# Nanobody mutations at the surface of a Campylobacterales ASCH domain

An asparagine in a loop of the target sits at the heart of this site, where the starting nanobody reaches it from both CDR2 and CDR3. Beside it lie a hydrophobic patch and several charged side chains. The target is an ASCH domain-containing protein from Campylobacterales, possibly a single domain of it. All structures and binding effects are computed, not measured.

Target sequence: MKFYDKGFIYKYKNYTQVQIFSAGTAILDMKIYEDKVCKATFKCQDLKTFNKENLSSTYPDNFIKELFERNQKEVIHRDKQNDILIKIIRD

Starting nanobody sequence: QVQLVESGGGLVQAGGSLRLSCAVSGRTSGANIMGWFRQAPGKEREFVAGINIIFGGKYVADSAKGRFTISRDNAKNSVYLQMDSLKPEDTALYYCAAGSDFFSERSRNPDGWDYWGQGTQVTVSS

Co-folded model of the target and the binder:
Amino acid sequence: MKFYDKGFIYKYKNYTQVQIFSAGTAILDMKIYEDKVCKATFKCQDLKTFNKENLSSTYPDNFIKELFERNQKEVIHRDKQNDILIKIIRD
Amino acid sequence: QVQLVESGGGLVQAGGSLRLSCAVSGRTSGANIMGWFRQAPGKEREFVAGINIIFGGKYVADSAKGRFTISRDNAKNSVYLQMDSLKPEDTALYYCAAGSDFFSERSRNPDGWDYWGQGTQVTVSS
């Protein structure tokens, strides 16, 4: 059975904020800037390091920013080589 | 409350394989990363492998590269460690861990993890 978590994507001028909630508790709250991703105010990684540690080092720097900034109702990223599947479905 | 329960440890001969499982109760715990540490007698707990359970990135310590594979099953709220080509120096108590942060250099240390299982023993004999 697949898990489904609801969240919000907020697009601001300088960053995109992504929040994911599970049972009313935020399990992810991150801000995606042009050059970095931050969890909370002080836990930031440059985009290349974030990709290396949390996705794949083969991804372009802007991957995570463009993934969440797309406006399509359904965004699917499937990478069988790295066993990564990300699916975003908008209301 | 998050509870982590390891299974799949045991006695195996060198060159053999084991698959460890970590079941997580309370899938809504806020965990972003899960991983495996191990501790041999008289040594510090050391990082073995980890996975970002939201974004899917994986990392395996140099000592286990090419031999161990981490994977997840979010439907079963479980993480697995497939251990192949086992060596006597892999003998240790293996711990499952979960944490709320992204993977970073801090994740290589036990301090980067919020929840721990009780451990499952892996013993590799000649």

Numbering is sequential along each chain and follows no antibody scheme. The asparagine is target Asn54, which hydrogen-bonds to binder Asn52, Gly57 and Phe103. Binder Phe55 and Phe102 share the patch around target Leu28, Met30 and Phe50. Each mutant is made from, and compared with, the working design, meaning the best nanobody so far.

## N52G+D101V

If tested, N52G+D101V should come out far behind the working design. No reliable pose emerges. Glycine removes the side chain that hydrogen-bonds to target Asn54, and valine cannot replace the salt bridge from binder Asp101 to target Lys43. Either loss could be responsible.

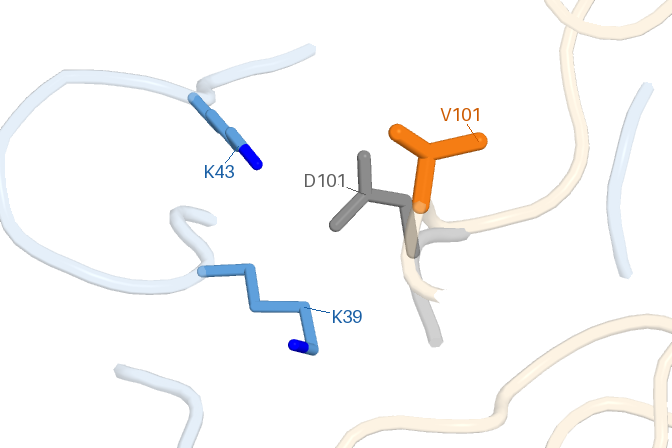
D101V laid onto the earlier pose near target Lys39 and Lys43, with the old side chain gray, the new one orange and target residues blue. The close-ups each come from a single predicted structure, whose polar contacts are dashed; the discussion ignores those that don't recur across predictions.

## G30L+G56D

Predicted binding of G30L+G56D is severely impaired, and its placement is uncertain. Binder Gly30 only grazes target Ile27, and Gly56 lies lightly against target Asn54, Asn82 and Ile84. These glycines may leave needed room or permit loop shapes that other residues resist.

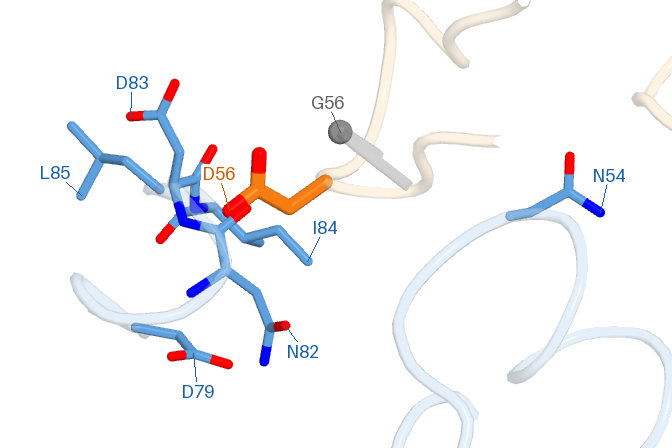
G56D laid onto the earlier pose near target Asn54, Asn82, Asp83 and Ile84.

## N32Y+I54F

The computed verdict on N32Y+I54F is an improved binder. In CDR1, Asn32 hydrogen-bonds to the backbone of target Ile27, whereas tyrosine bonds to that of Asp29 and rests against Leu28 and Lys39. In CDR2, Ile54 meets only target Leu28, while phenylalanine also reaches Ile20 and Ile27. Both rings plausibly bury more nonpolar surface. Binder Phe102 gains contact with target Asn54, and Phe55 leaves target Leu28. This mutant becomes the working design.

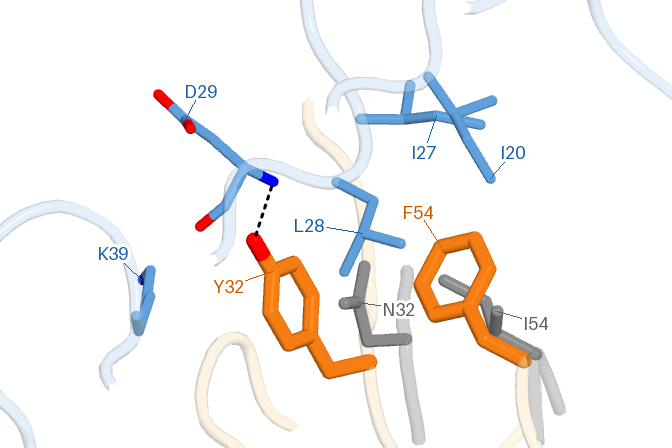
N32Y and I54F with target Ile20, Ile27, Leu28, Asp29 and Lys39.

## T28H+S100Y

With T28H+S100Y, predicted binding is weaker than for the working design. Histidine skims target Thr25 as threonine does, and tyrosine keeps the backbone hydrogen bond that Ser100 makes to target Lys39. The larger side chains add no contacts, while binder Phe102 loses target Leu28 and Asn54, suggesting a disturbed CDR3.

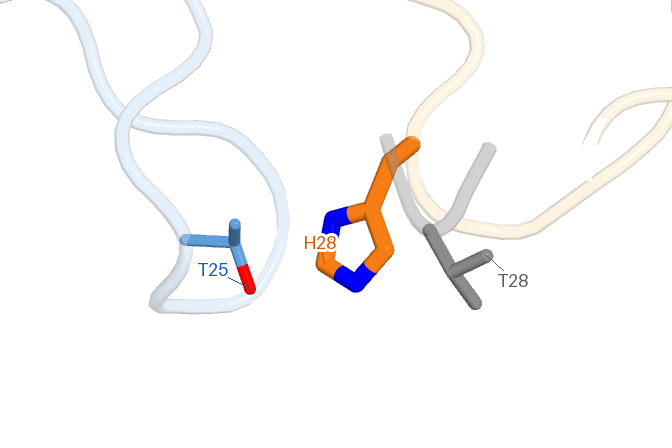
T28H beside target Thr25.

## T28H+F102Y

T28H+F102Y is expected to fall far behind the working design. Binder His28 now lies against target Ile27. Tyr102 gives up the phenylalanine's contacts with target Leu28, Met30 and Asn54 and moves toward Cys38 and Gln45, while binder Asp101 loses a salt bridge to target Lys39. A hydroxyl may be unwelcome in the hydrophobic patch, although F102Y is not tested alone.

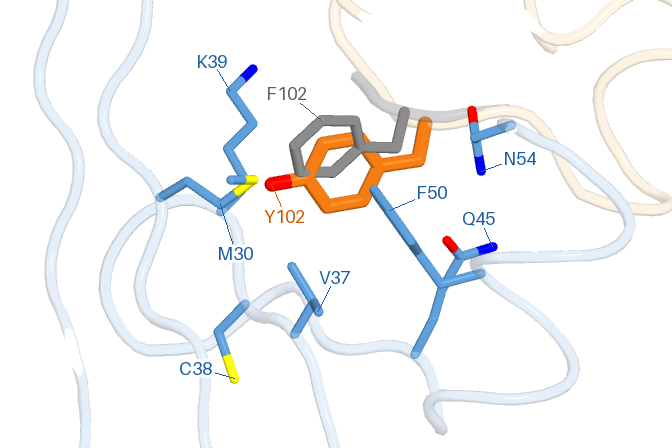
F102Y among target Met30, Val37, Cys38, Lys39, Gln45 and Phe50.

## F103S

Modelled binding of F103S is impaired. Binder Phe103 leans on target Glu53 and hydrogen-bonds through its backbone to Gln45 and Asn54. Serine loses these bonds and only brushes Gln45 and Glu53. The neighbouring Phe102 shifts from target Leu28 and Met30 to Gln45, so the ring at 103 probably helps hold CDR3 in place.

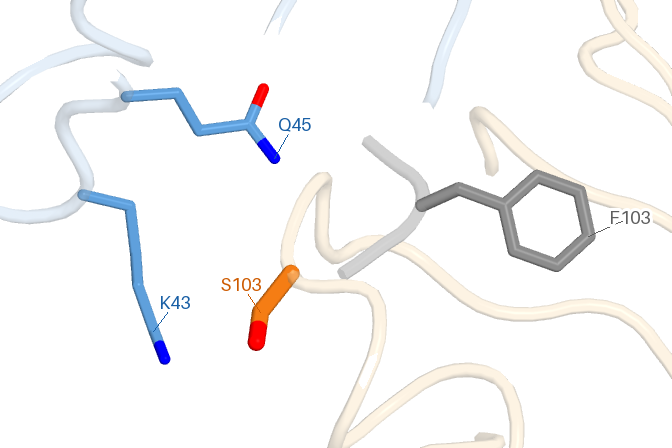
F103S near target Lys43 and Gln45, with the old binder laid onto the new pose.

## F103Y

For F103Y, the prediction is a greatly impaired binder. Tyrosine keeps both backbone hydrogen bonds and the contact with target Glu53, but binder Phe102 loses target Leu28 and Asn54. The contacts do not explain why an added hydroxyl costs more than removing the ring.

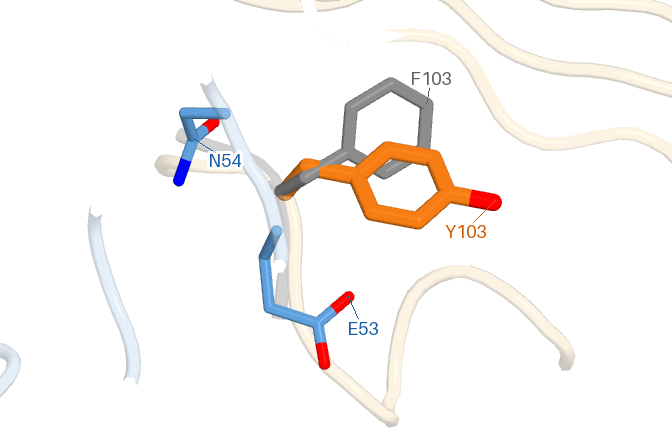
F103Y beside target Glu53 and Asn54.

## Y32E+G57R

With Y32E+G57R, computed binding is much weaker, and no dependable pose is found. Glutamate replaces the ring lying on target Leu28 and Lys39 with a charge. Arginine adds bulk where the backbone of binder Gly57 pairs with that of target Asn54. Their effects cannot be separated.

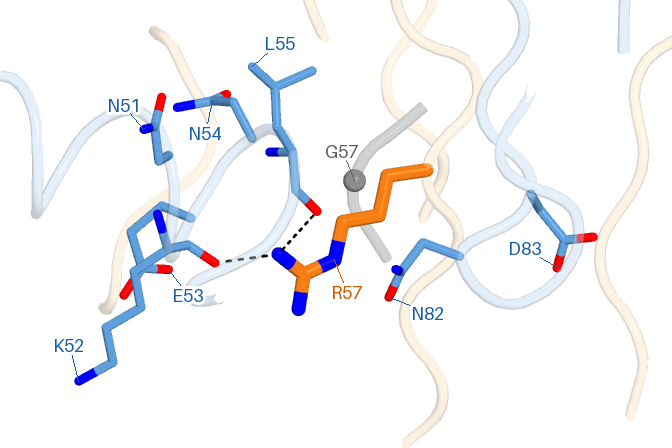
G57R near target Lys52, Glu53, Asn54, Leu55 and Asp83.

## R27L+F102H

In a test, R27L+F102H should trail the working design by a wide margin. Binder residue 27 is peripheral here as either arginine or leucine. His102 meets only target Gln45, abandoning the patch that phenylalanine covers, and binder Tyr32 loses its bond to target Asp29. The smaller, polar ring is the likelier cause.

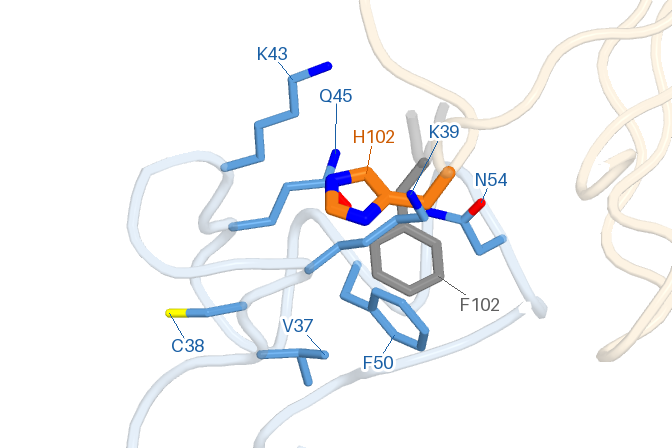
F102H with target Val37, Lys39, Gln45 and Phe50.

## D101W+F102Q

Predicted binding of D101W+F102Q is heavily impaired. Tryptophan forfeits the aspartate's salt bridges to target Lys39 and Lys43 and finds no lasting partner. Glutamine touches Lys39 and Gln45 but none of the target's hydrophobic residues. Binder Ser100 and Phe103 also lose their backbone hydrogen bonds, consistent with CDR3 coming loose.

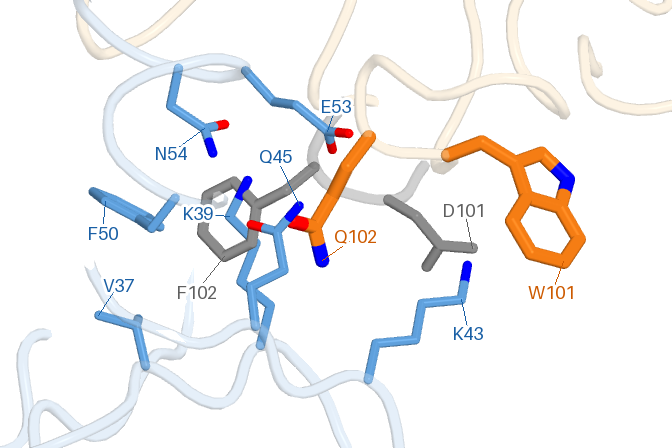
D101W and F102Q near target Lys39, Lys43, Gln45 and Phe50.

## Y32F

The modelled verdict on Y32F is an impaired binder. The ring still rests on target Leu28 and Lys39, but without its hydroxyl the bond to the Asp29 backbone disappears. Binder Asp101 loses its bridge to target Lys39, and Phe102 slides from target Leu28 and Asn54 toward Cys38 and Gln45. The hydroxyl appears to steady the surrounding interface.

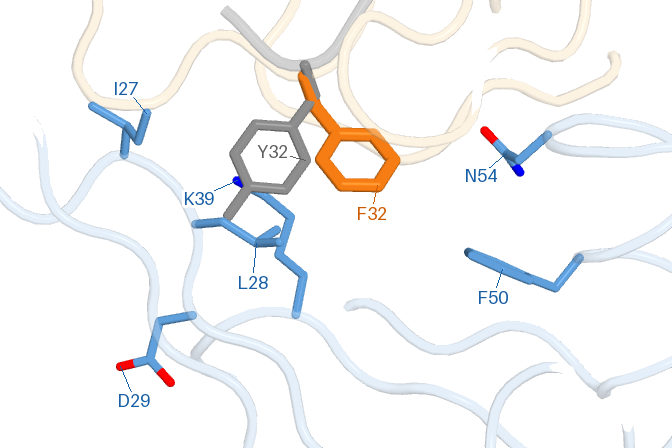
Y32F near target Leu28, Asp29 and Lys39.

## N52D+F103L

With N52D+F103L, predicted binding is far weaker. Binder Asp52 still touches target Asn54 but loses the hydrogen bond, perhaps because aspartate lacks the amide's donor group. Leu103 retains the phenylalanine's contacts, yet binder Phe102 again leaves target Leu28 and Asn54, and Asp101 loses its bridge to target Lys39. Neither mutation can be singled out.

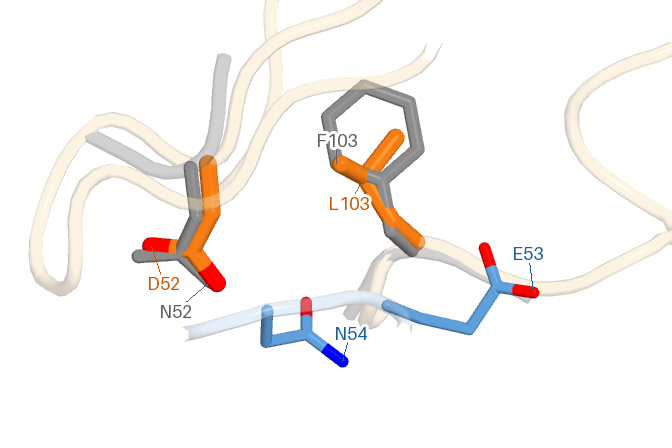
N52D and F103L beside target Glu53 and Asn54.

## S104D

If tested, S104D should come out about level with the working design. Serine and aspartate alike sit at the rim, only just reaching target Gln45 and Glu53, which may be why the added charge matters little. The mutation is not kept.

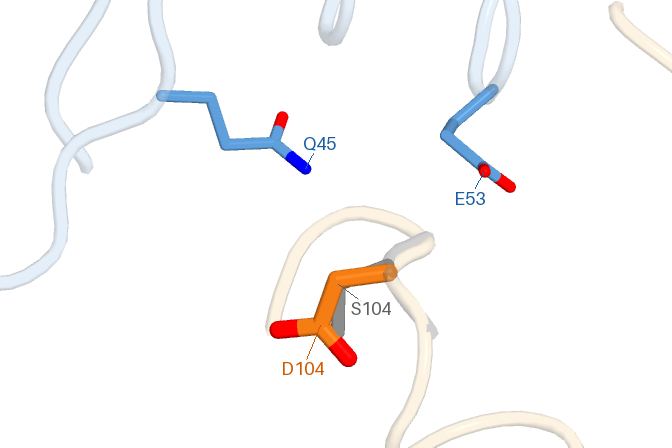
S104D near target Gln45 and Glu53.

## F54I

Computed binding of the reversion F54I is impaired. Isoleucine keeps target Leu28 but misses Ile20 and Ile27, and binder Phe102 drifts from target Leu28 and Asn54 to Gln45. With Tyr32 unchanged, this comparison shows that phenylalanine makes its own contribution, probably through its longer reach.

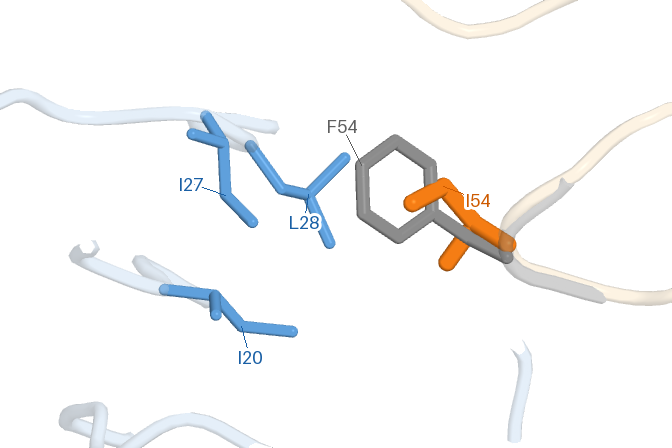
F54I with target Ile20, Ile27 and Leu28.

## G56D+S100R

For G56D+S100R, the prediction is a much poorer binder. Asp56 loses even the glycine's light contacts. Arg100 drops the serine's backbone bond to target Lys39 and merely grazes Thr25 and Ile27. Binder Asp101 and Phe102 also lose some packing. Both mutants containing G56D fare badly, which casts suspicion on it without isolating it.

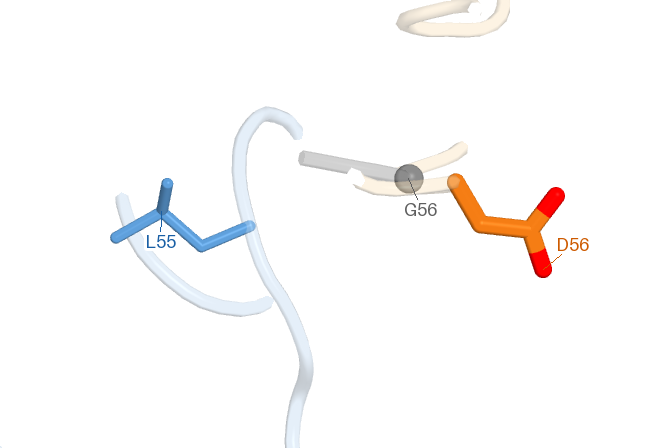
G56D near target Leu55, with the old binder laid onto the new pose.

## F54I+G57R

With F54I+G57R, modelled binding is far weaker, and the binder cannot be placed with confidence. F54I alone gives a milder loss and retains a pose, so the further damage points to G57R. Arginine probably disrupts the close backbone pairing with target Asn54.

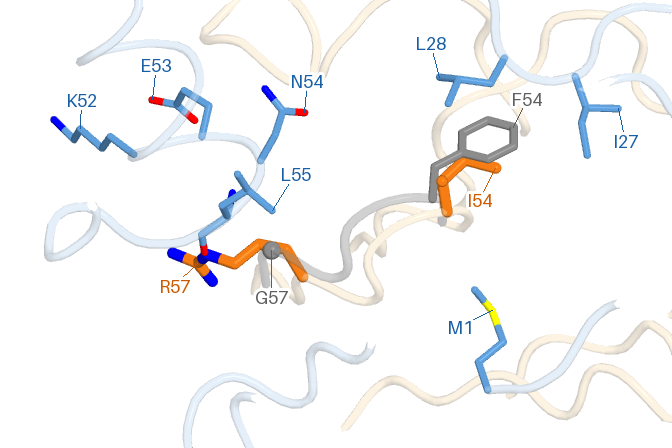
F54I and G57R near target Ile27, Leu28, Glu53, Asn54 and Leu55.

## F54L

F54L is expected to come out ahead of the working design. The pose shifts, and leucine lies against target Phe3 in place of Ile20, Ile27 and Leu28. In CDR1, Thr28 now packs against target Phe3 and hydrogen-bonds to the Lys2 backbone, while Ser29 bonds to target Asp5. Binder Tyr32 gives up target Asp29 and Lys39, and Phe55 leaves target Met30.

The gain seems to come from this new seating against the target's N-terminus. Since isoleucine does worse than phenylalanine, shape probably matters more than size, although the contacts do not show why leucine prompts the shift. This mutant becomes the working design.

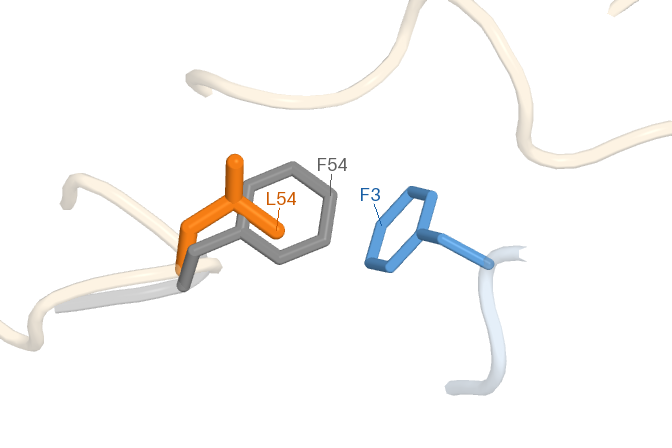
F54L beside target Phe3, with the old binder laid onto the new pose.

## R27L+G57H

Predicted binding of R27L+G57H is severely impaired, with no trustworthy pose. Binder Arg27 makes only marginal contact with target Ser22, whereas Gly57 still pairs with the backbone of target Asn54. Crowding by histidine is the more plausible cause, in line with the arginine mutants at 57, but R27L may contribute.

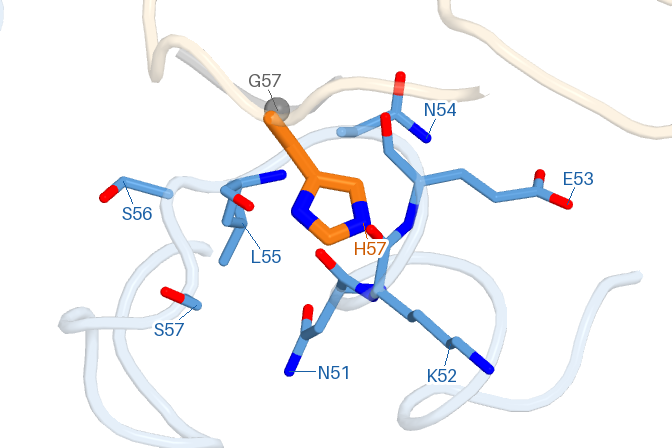
G57H laid onto the earlier pose near target Glu53, Asn54, Leu55 and Ser56.

## The resulting design

The best design overall carries N32Y+I54L relative to the start. It is predicted to bind far better than the starting nanobody, with a confidently modelled interface.

Final sequence: QVQLVESGGGLVQAGGSLRLSCAVSGRTSGAYIMGWFRQAPGKEREFVAGINILFGGKYVADSAKGRFTISRDNAKNSVYLQMDSLKPEDTALYYCAAGSDFFSERSRNPDGWDYWGQGTQVTVSS

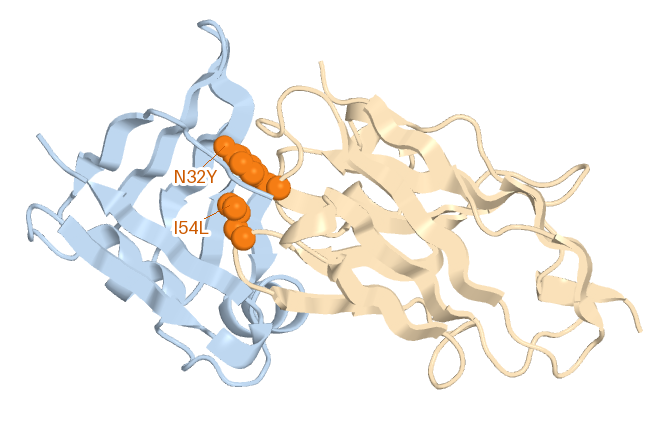
The final complex, with the target pale blue, the binder pale orange and the side chains that differ from the start as orange spheres.

## What the target wants from a binder

The predictions favor two phenylalanines on the target's hydrophobic surface. Binder Phe102 covers target Leu28, Met30 and Phe50, and every mutant with a more polar residue there fares much worse, though always alongside a second mutation. Binder Phe55 nestles among target Leu55, Phe63, Ile64, Leu67, Phe68 and Ile86, but its importance rests on contacts alone because it is never mutated.

Around target Asn54, the models favor the binder's amide at 52, glycine at 57 and phenylalanine at 103. Binder Asp101 supplies a negative charge for target Lys39.

Toward the target's N-terminus, leucine is preferred at binder position 54, followed by phenylalanine and then isoleucine. Tyrosine is favored at binder position 32, where it finally lies on target Phe3, Ile20 and Ile27 and hydrogen-bonds to Asp5. Binder Thr28 and Ser29 add hydrogen bonds nearby, and framework Arg72, Asn74 and Asn77 extend the interface to target Met1, Asn82 and Asp83.

The predictions argue against replacing Phe103 with serine or tyrosine, or stripping the hydroxyl from Tyr32. Less directly, they disfavor side chains at the binder's glycines 56 and 57, and bulky residues at 100. Binder position 104 tolerates aspartate without gain. Most of these preferences come from the pose before the shift and may not all carry over.